Target, an 8-oxo-dGTP diphosphatase from Bacteroidota: MVKNYSGANWLPHISVDCVIFGFHENQLKVLLLKFKNTTVWSLSGGFVKSSEDIDQAASRVLFERTGLKDIYLEQFYTFGDVKRNHDAIKQHEKIQEQIGETRVDTSFLSDRYISIGYYALVDFSKVNVNLDQMSDQFSWADIHDIPSMFLDHRAIIDKALERLRWSLDQKLLAFNLLAETFTMSELQQVYETILGKKLVRTNFQRKILSMDILVRLEKRYLGGAHKAPYLYRFDEKKAKAYLSESDF

Starting minibinder, 63 residues: GYIKDLLDFLIKIARKKAKDSGDPQEAIDNIKIVENLMELREKVGDDDEDVMFYIVQMYFFLT

Modelled complex:
Amino acid sequence: MVKNYSGANWLPHISVDCVIFGFHENQLKVLLLKFKNTTVWSLSGGFVKSSEDIDQAASRVLFERTGLKDIYLEQFYTFGDVKRNHDAIKQHEKIQEQIGETRVDTSFLSDRYISIGYYALVDFSKVNVNLDQMSDQFSWADIHDIPSMFLDHRAIIDKALERLRWSLDQKLLAFNLLAETFTMSELQQVYETILGKKLVRTNFQRKILSMDILVRLEKRYLGGAHKAPYLYRFDEKKAKAYLSESDF
Amino acid sequence: GYIKDLLDFLIKIARKKAKDSGDPQEAIDNIKIVENLMELREKVGDDDEDVMFYIVQMYFFLT
Repeated sequence: MVKNYSGANWLPHISVDCVIFGFHENQLKVLLLKFKNTTVWSLSGGFVKSSEDIDQAASRVLFERTGLKDIYLEQFYTFGDVKRNHDAIKQHEKIQEQIGETRVDTSFLSDRYISIGYYALVDFSKVNVNLDQMSDQFSWADIHDIPSMFLDHRAIIDKALERLRWSLDQKLLAFNLLAETFTMSELQQVYETILGKKLVRTNFQRKILSMDILVRLEKRYLGGAHKAPYLYRFDEKKAKAYLSESDF
Repeated sequence: GYIKDLLDFLIKIARKKAKDSGDPQEAIDNIKIVENLMELREKVGDDDEDVMFYIVQMYFFLT
């Protein structure tokens, strides 16, 4: 006799996946989890409860899978490709033939899911990951050396990286990654690390100065330096005005 | 309950993969998956819906 699943409190067909970027010492990495006793790497994902807001689900899922809390997660894209698990019905029919009788209706395992993507950026040197019982390993993987990923999780990471890169100018992301004062070279290194490419120094400097969000300070004297660079800080009023225009 | 019956379904799949495997390392990996699923089965209650996501993900991995 086959039991039907009842009393489920999950929204059907909806999941969340969290892409947690880590930045420290000009290295950009992504947090990956490995399913216990497998070779499969995945993002921190989960279902959405019927009784919770979608943003609350993302925070709960991240905490349950990794122990990370108080992380600002931003929704960035909806992953609803029909082909995400298109062959699932065929696979399920084959499995049912091979396994035979079951005590429960398993047909929902082949359901199509749409995933809502969330991302965040943290300092990976300052967070502690505590895995749940579903994972046996985690990795802060360099964005240039991402292993084979479960399902479409590589595409999810790629899309989140596009959003992170957009944030450099649109949300002044580098402001959160630098000390209160910094050199143009230090700012350029942050940009290059996140963009994954070298920038021409004079073009970069012209662009940044044209944004008119910095205050030039006196030179940083370090002793032994051939040329002492100028220090800069963000102008709070101009940065705020810049961000208000970007939010339109 | 329902959660344990789903885990039993996954255990059957992993056991069959281990038995049918021509690659010794794959067989070992699937036996380890069986052991993990059996351990989880003993820990969960039927109202522990937190494991449902893992069950679905593991199903996709196994199939």

The binder meets the target mainly through its first and third helices. Helix 1 lies against a largely nonpolar target patch formed by I95, I99, V104, F108 and L109, with charged R103 alongside. Helix 3 crosses the target's strand residues F35 and G45 to F47, and ends near its loops at T38 to V40 and at F150. All structures and binding outcomes here are in silico predictions, drawn from a model's assessment of the interface rather than from measurement.

Every mutation is in the binder. Each mutant is made from, and compared with, the reference: the best design so far, initially the starting sequence.

## Mutant 1: position 60

F60M leaves the modelled interface about the same. Near the end of helix 3, phenylalanine packs against target N85, A88 and F150, whereas methionine keeps only F150. The ring's additional contacts therefore seem dispensable. The reference is unchanged.

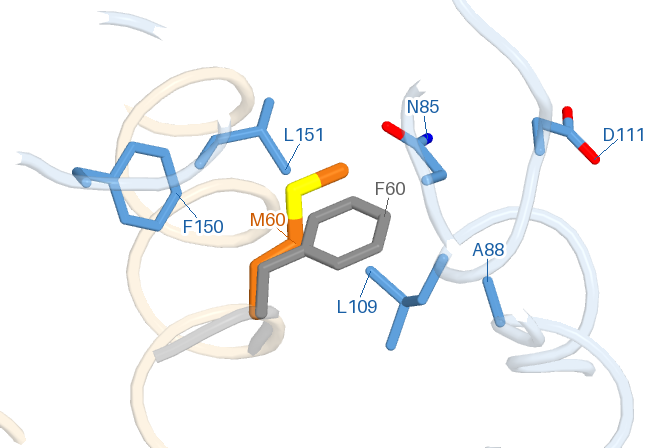
F60M near target N85, A88 and F150, with the old side chain in gray, the new one in orange and target residues in blue. Here and below, any dashes link polar atoms that lie close in one sampled model; the text goes by what most predictions agree on, which may be fewer bonds.

## Mutant 2: positions 6, 60 and 61

With L6E, F60K and F61Q, the modelled interface deteriorates. In helix 1, glutamate trades leucine's packing on target V104 and F108 for contact with L109 and a salt bridge to R103. Lysine keeps only target F150, and glutamine retains target T38 but loses V40. Lost nonpolar packing may outweigh the new charge pair, although no mutation can be singled out. None is kept.

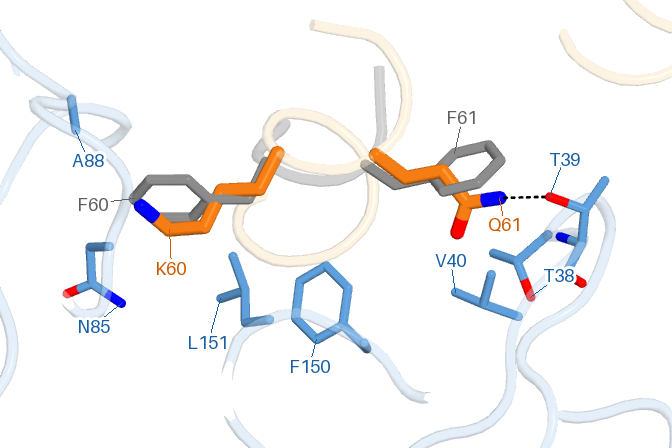
F60K and F61Q beside target T38, V40, N85, A88 and F150.

## Mutant 3: position 57

Q57R makes no appreciable difference to the modelled interface and is not retained. Arginine preserves this helix 3 position's packing on target F35 and F150, adding a salt bridge to target D17 and hydrogen bonds to H153 and the L43 backbone. The cost of stripping water from charged groups may cancel these gains.

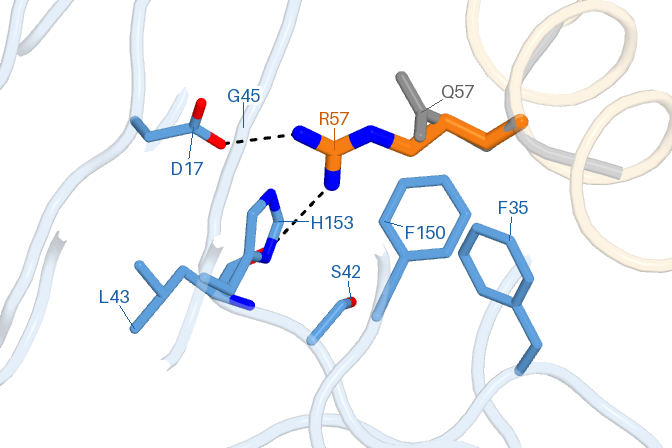
Q57R among target D17, F35, L43, F150 and H153.

## Mutant 4: position 60

F60K alone improves the modelled interface and gives the new reference. Lysine gives up target N85 and A88, as methionine did, but reaches L151 as well as F150. Its hydrocarbon stem may suit this nonpolar pair while its charged tip stays solvated. The result also suggests that L6E or F61Q, or both, caused the loss in mutant 2.

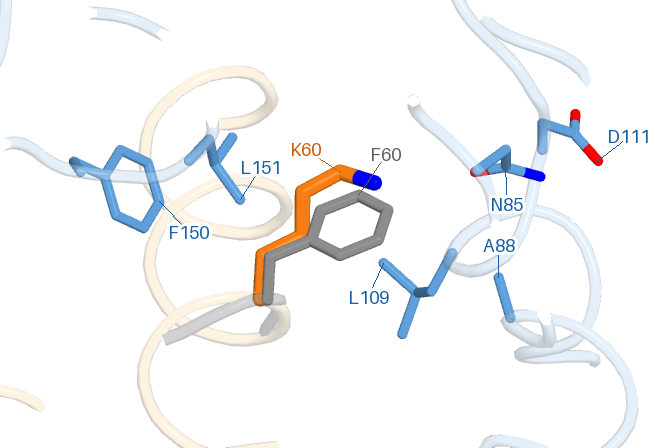
F60K with target N85, A88, F150 and L151.

## Mutant 5: positions 1, 2 and 53

The modelled interface deteriorates sharply with G1R, Y2N and F53I, which are discarded. Position 1 has no stable contact before or after. Asparagine only grazes target K3 and V104, where tyrosine packed against both and against Y5. In helix 3, isoleucine keeps target G46 and F47 but loses G45. Glycines expose flat backbone that a ring can cover well, so F53I may contribute, but its effect cannot be separated from the others.

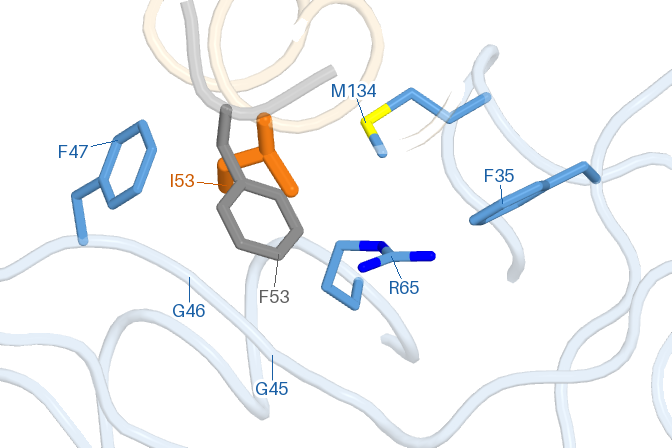
F53I over target G45, G46 and F47.

## Mutant 6: positions 6, 52 and 59

L6A, M52S and Y59N together make the modelled interface deteriorate, so the reference stands. Alanine loses target V104, though it touches F108 and L109, and serine keeps target F47 but loses F108. Asparagine replaces tyrosine's packing and hydrogen bond to target H92 with a bond to the L109 backbone. All three side chains shrink, probably leaving the nonpolar surface around target F108 less well covered.

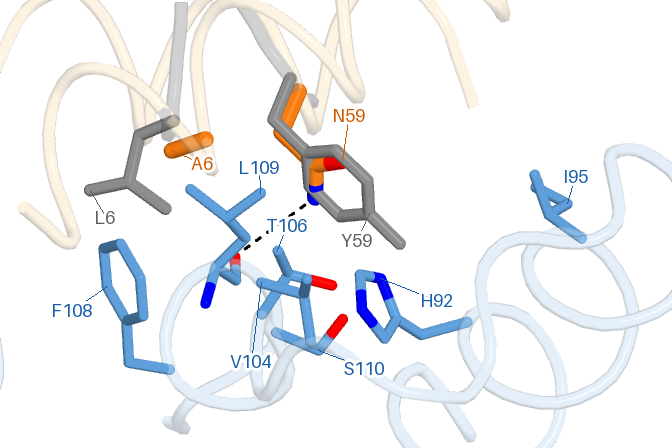
Y59N and L6A around target H92, V104, F108 and L109.

## Mutant 7: position 50

After D50N, the modelled interface is essentially unchanged. Early in helix 3, aspartate only brushes target W10 and M134, and asparagine only brushes target E64. Charge seems to matter little at so peripheral a position, and the aspartate stays.

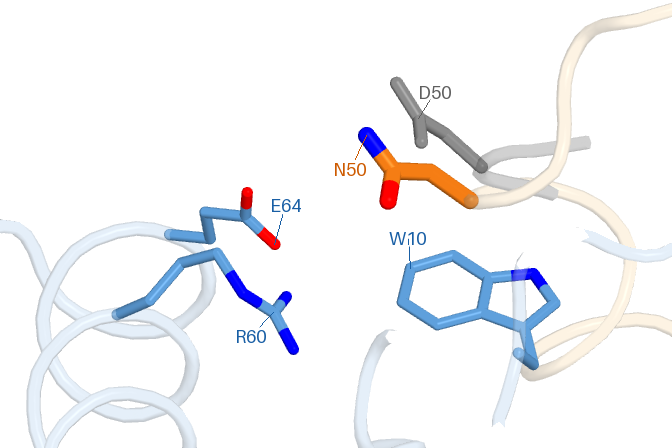
D50N near target W10, R60 and E64.

## Mutant 8: positions 29, 53 and 54

Combining D29F, F53Y and Y54V causes the modelled interface to deteriorate. In helix 2, phenylalanine packs on target T38 and T39, which aspartate did not. Tyrosine at 53 keeps the contacts with target G45 to F47, while valine at 54 retains target M134 but loses F35. That lost aromatic contact, or an added hydroxyl against the glycines, could be responsible. Hydrogen bonds to target N9 and N37 also disappear elsewhere. The set is dropped.

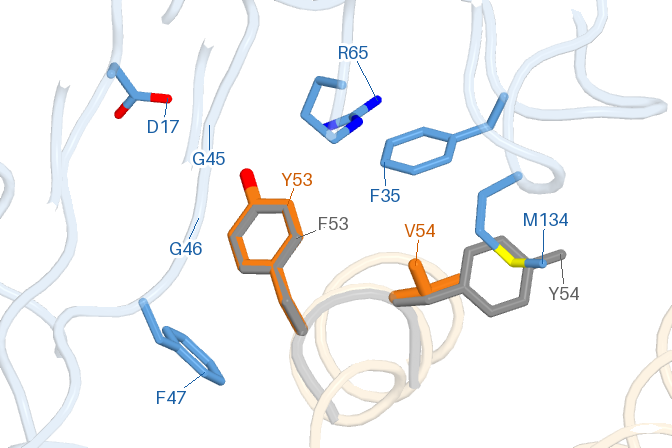
F53Y and Y54V with target F35, G45 to F47 and M134.

## Mutant 9: positions 1, 6 and 12

For G1P, L6A and K12Y, the modelled interface deteriorates and the reference is retained. Position 1 gains a backbone hydrogen bond to target R103, and tyrosine extends lysine's contact with target I99 to I95 and Q98. Alanine, however, scarcely reaches target F108 and L109, and loses V104. Every mutant so far that replaces binder L6 fares worse, suggesting that its bulk matters, though each carries other changes.

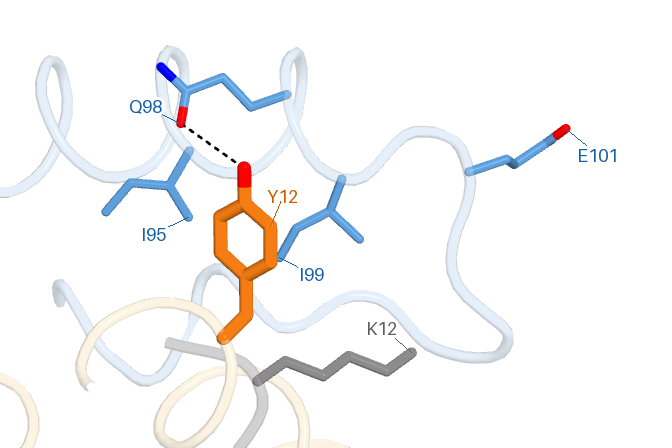
K12Y beside target I95, Q98 and I99.

## Mutant 10: positions 12, 24 and 61

With K12D, P24S and F61Y, the modelled interface improves, and all three enter the reference. Aspartate touches target I99 as lysine did, and position 24 in helix 2 forms no lasting contact either way. Tyrosine preserves phenylalanine's packing on target T38 and V40 and adds hydrogen bonds to T39, including its backbone. This polar loop plausibly suits a hydroxyl-bearing ring, although this mutant alone cannot assign the credit.

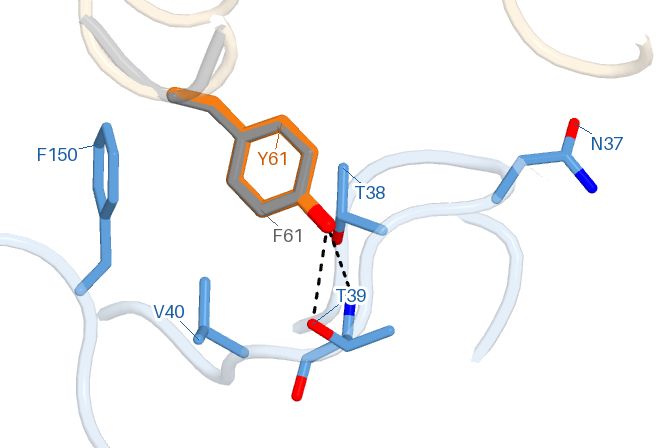
F61Y against target T38, T39 and V40.

## Mutant 11: position 2

The modelled interface holds steady with Y2L. At the start of helix 1, leucine loses target K3 but keeps Y5 and V104, so a sizeable nonpolar side chain appears sufficient without a ring. The reference keeps tyrosine.

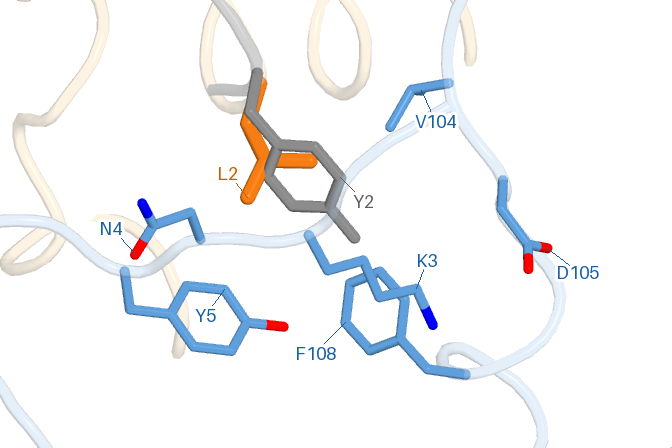
Y2L near target K3, Y5 and V104.

## Mutant 12: positions 5, 44 and 61

D5S, V44T and Y61Q make the modelled interface deteriorate markedly and are not adopted. In helix 1, serine keeps target V104 but loses aspartate's salt bridge and packing with R103. Loop position 44 has no persistent target contact with either residue. Glutamine hydrogen-bonds to target T38 and touches F150, but gives up V40 and the bonds to T39. Weakening both helices' contacts at once may explain the size of the loss.

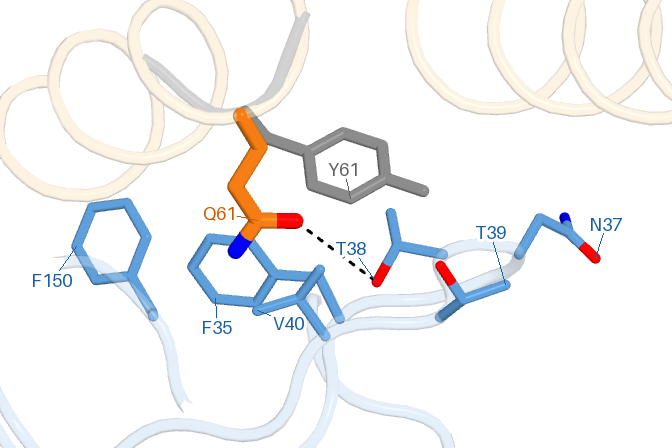
Y61Q with target T38, T39, V40 and F150.

## Mutant 13: position 61

On its own, Y61Q also makes the modelled interface deteriorate, and tyrosine stays. Glutamine now touches only target F150, leaving the T38 to V40 loop, while binder K60 loses target L151. This isolates a contribution from position 61. The steeper loss in mutant 12 suggests an additional cost, more plausibly from D5S than from V44T.

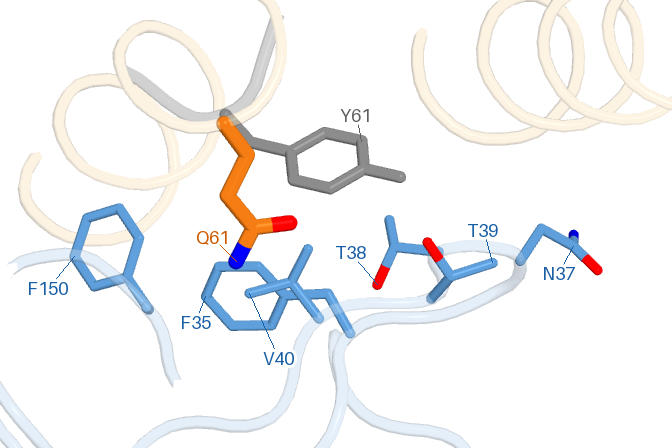
Y61Q alone, near target T38, T39, V40 and F150.

## Mutant 14: position 12

The reversion D12K has a neutral effect on the modelled interface, so aspartate remains. Both side chains pack on target I99, and the sign of the charge seems unimportant. F61Y thus becomes the likeliest source of the gain in mutant 10, although P24S has not been isolated.

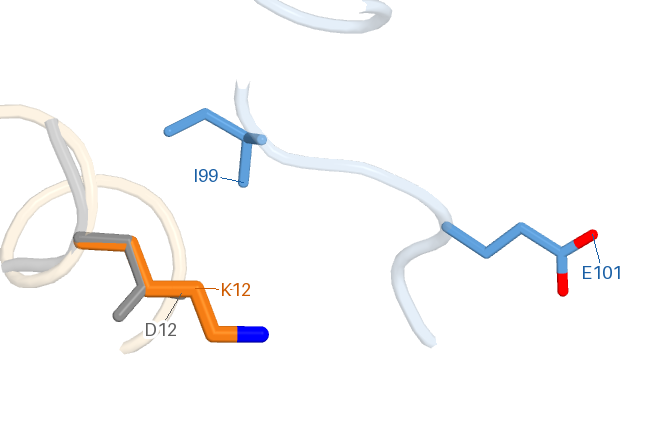
D12K beside target I99 and E101.

## Mutant 15: positions 49, 54 and 57

The modelled interface deteriorates when E49T, Y54H and Q57L are introduced along helix 3. Threonine packs on target W10, F47 and K49, but the hydrogen bonds to N9 and W10 are lost. Histidine keeps target F35 and M134 and adds R65, while leucine keeps target F35 and F150. Binder K60 also loses target F150. The missing hydrogen bonds may matter, but the contacts do not settle the cause. The reference is unchanged.

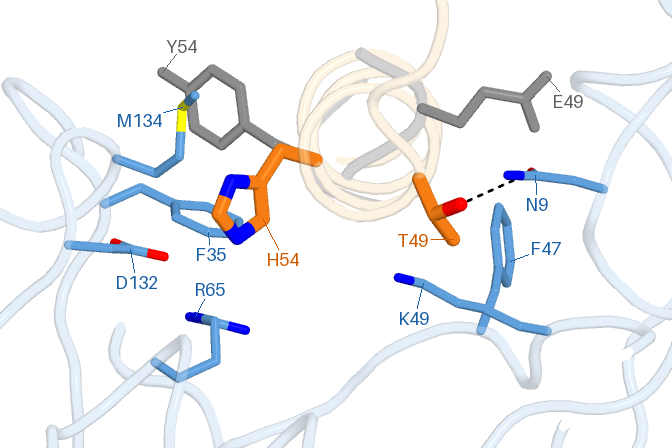
E49T and Y54H near target N9, F35, F47, K49, R65 and M134, with the old binder laid onto the new pose.

## Mutant 16: position 9

F9W neither improves nor worsens the modelled interface appreciably, and is not carried forward. In the middle of helix 1, both rings pack among target I95, Q96, I99, T102, T106 and L109. Tryptophan loses target H92 but hydrogen-bonds to the G100 backbone. The pocket apparently accommodates either aromatic residue.

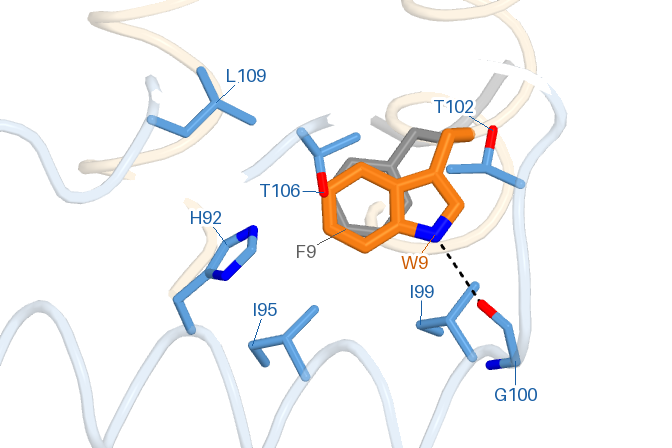
F9W among target H92, I95, I99, G100, T102, T106 and L109.

## Mutant 17: position 61

With Y61W, the modelled interface deteriorates, and the mutation is rejected. Tryptophan keeps target T38 and V40 and adds F150, but forms no hydrogen bond to T39. Phenylalanine and glutamine lack those bonds too, suggesting that the placement of tyrosine's hydroxyl matters more than ring size.

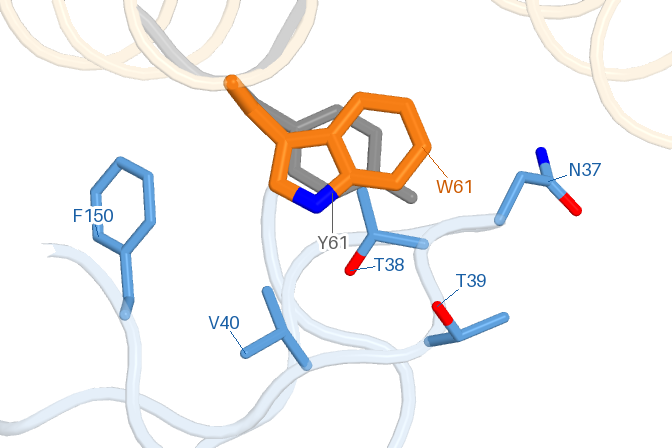
Y61W against target T38, T39, V40 and F150.

## What the target asks of a binder

The best design is mutant 10, which carries K12D, P24S, F60K and F61Y. Its modelled interface is confidently predicted and greatly improved over the start.

Its sequence: GYIKDLLDFLIDIARKKAKDSGDSQEAIDNIKIVENLMELREKVGDDDEDVMFYIVQMYKYLT

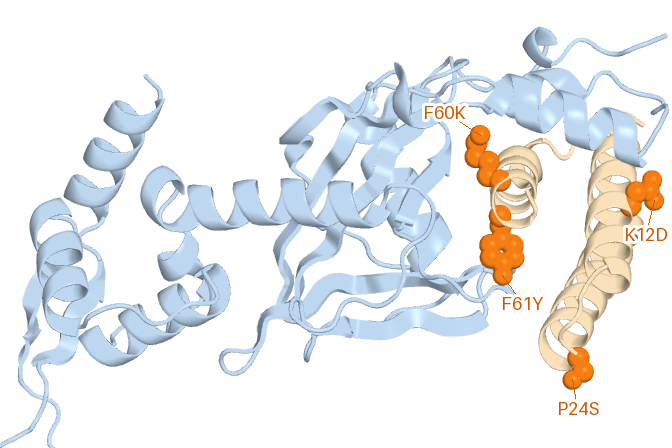
The whole complex, with the target in pale blue, the binder in pale orange and side chains that differ from the start as orange spheres.

The predictions most clearly favor two residues at the end of helix 3: lysine at 60, against target F150 and L151, and tyrosine at 61, packing on the target's T38 to V40 loop and hydrogen-bonding to T39. Glutamine and tryptophan at 61 are best avoided.

On helix 1, either tyrosine or leucine serves at 2, and either phenylalanine or tryptophan at 9. Combined mutants suggest, less firmly, keeping aspartate at 5 for target R103 and leucine at 6 for target V104 and F108. The same caution applies to binder E49, M52, F53, Y54 and Y59, which hold helix 3 against the target.

Positions 12, 50 and 57 tolerate the charge changes tried without predicted benefit. Overall, the predictions favor preserving bulky nonpolar contacts and adding a well-placed hydroxyl, and they disfavor shrinking the side chains that cover the target's hydrophobic surface.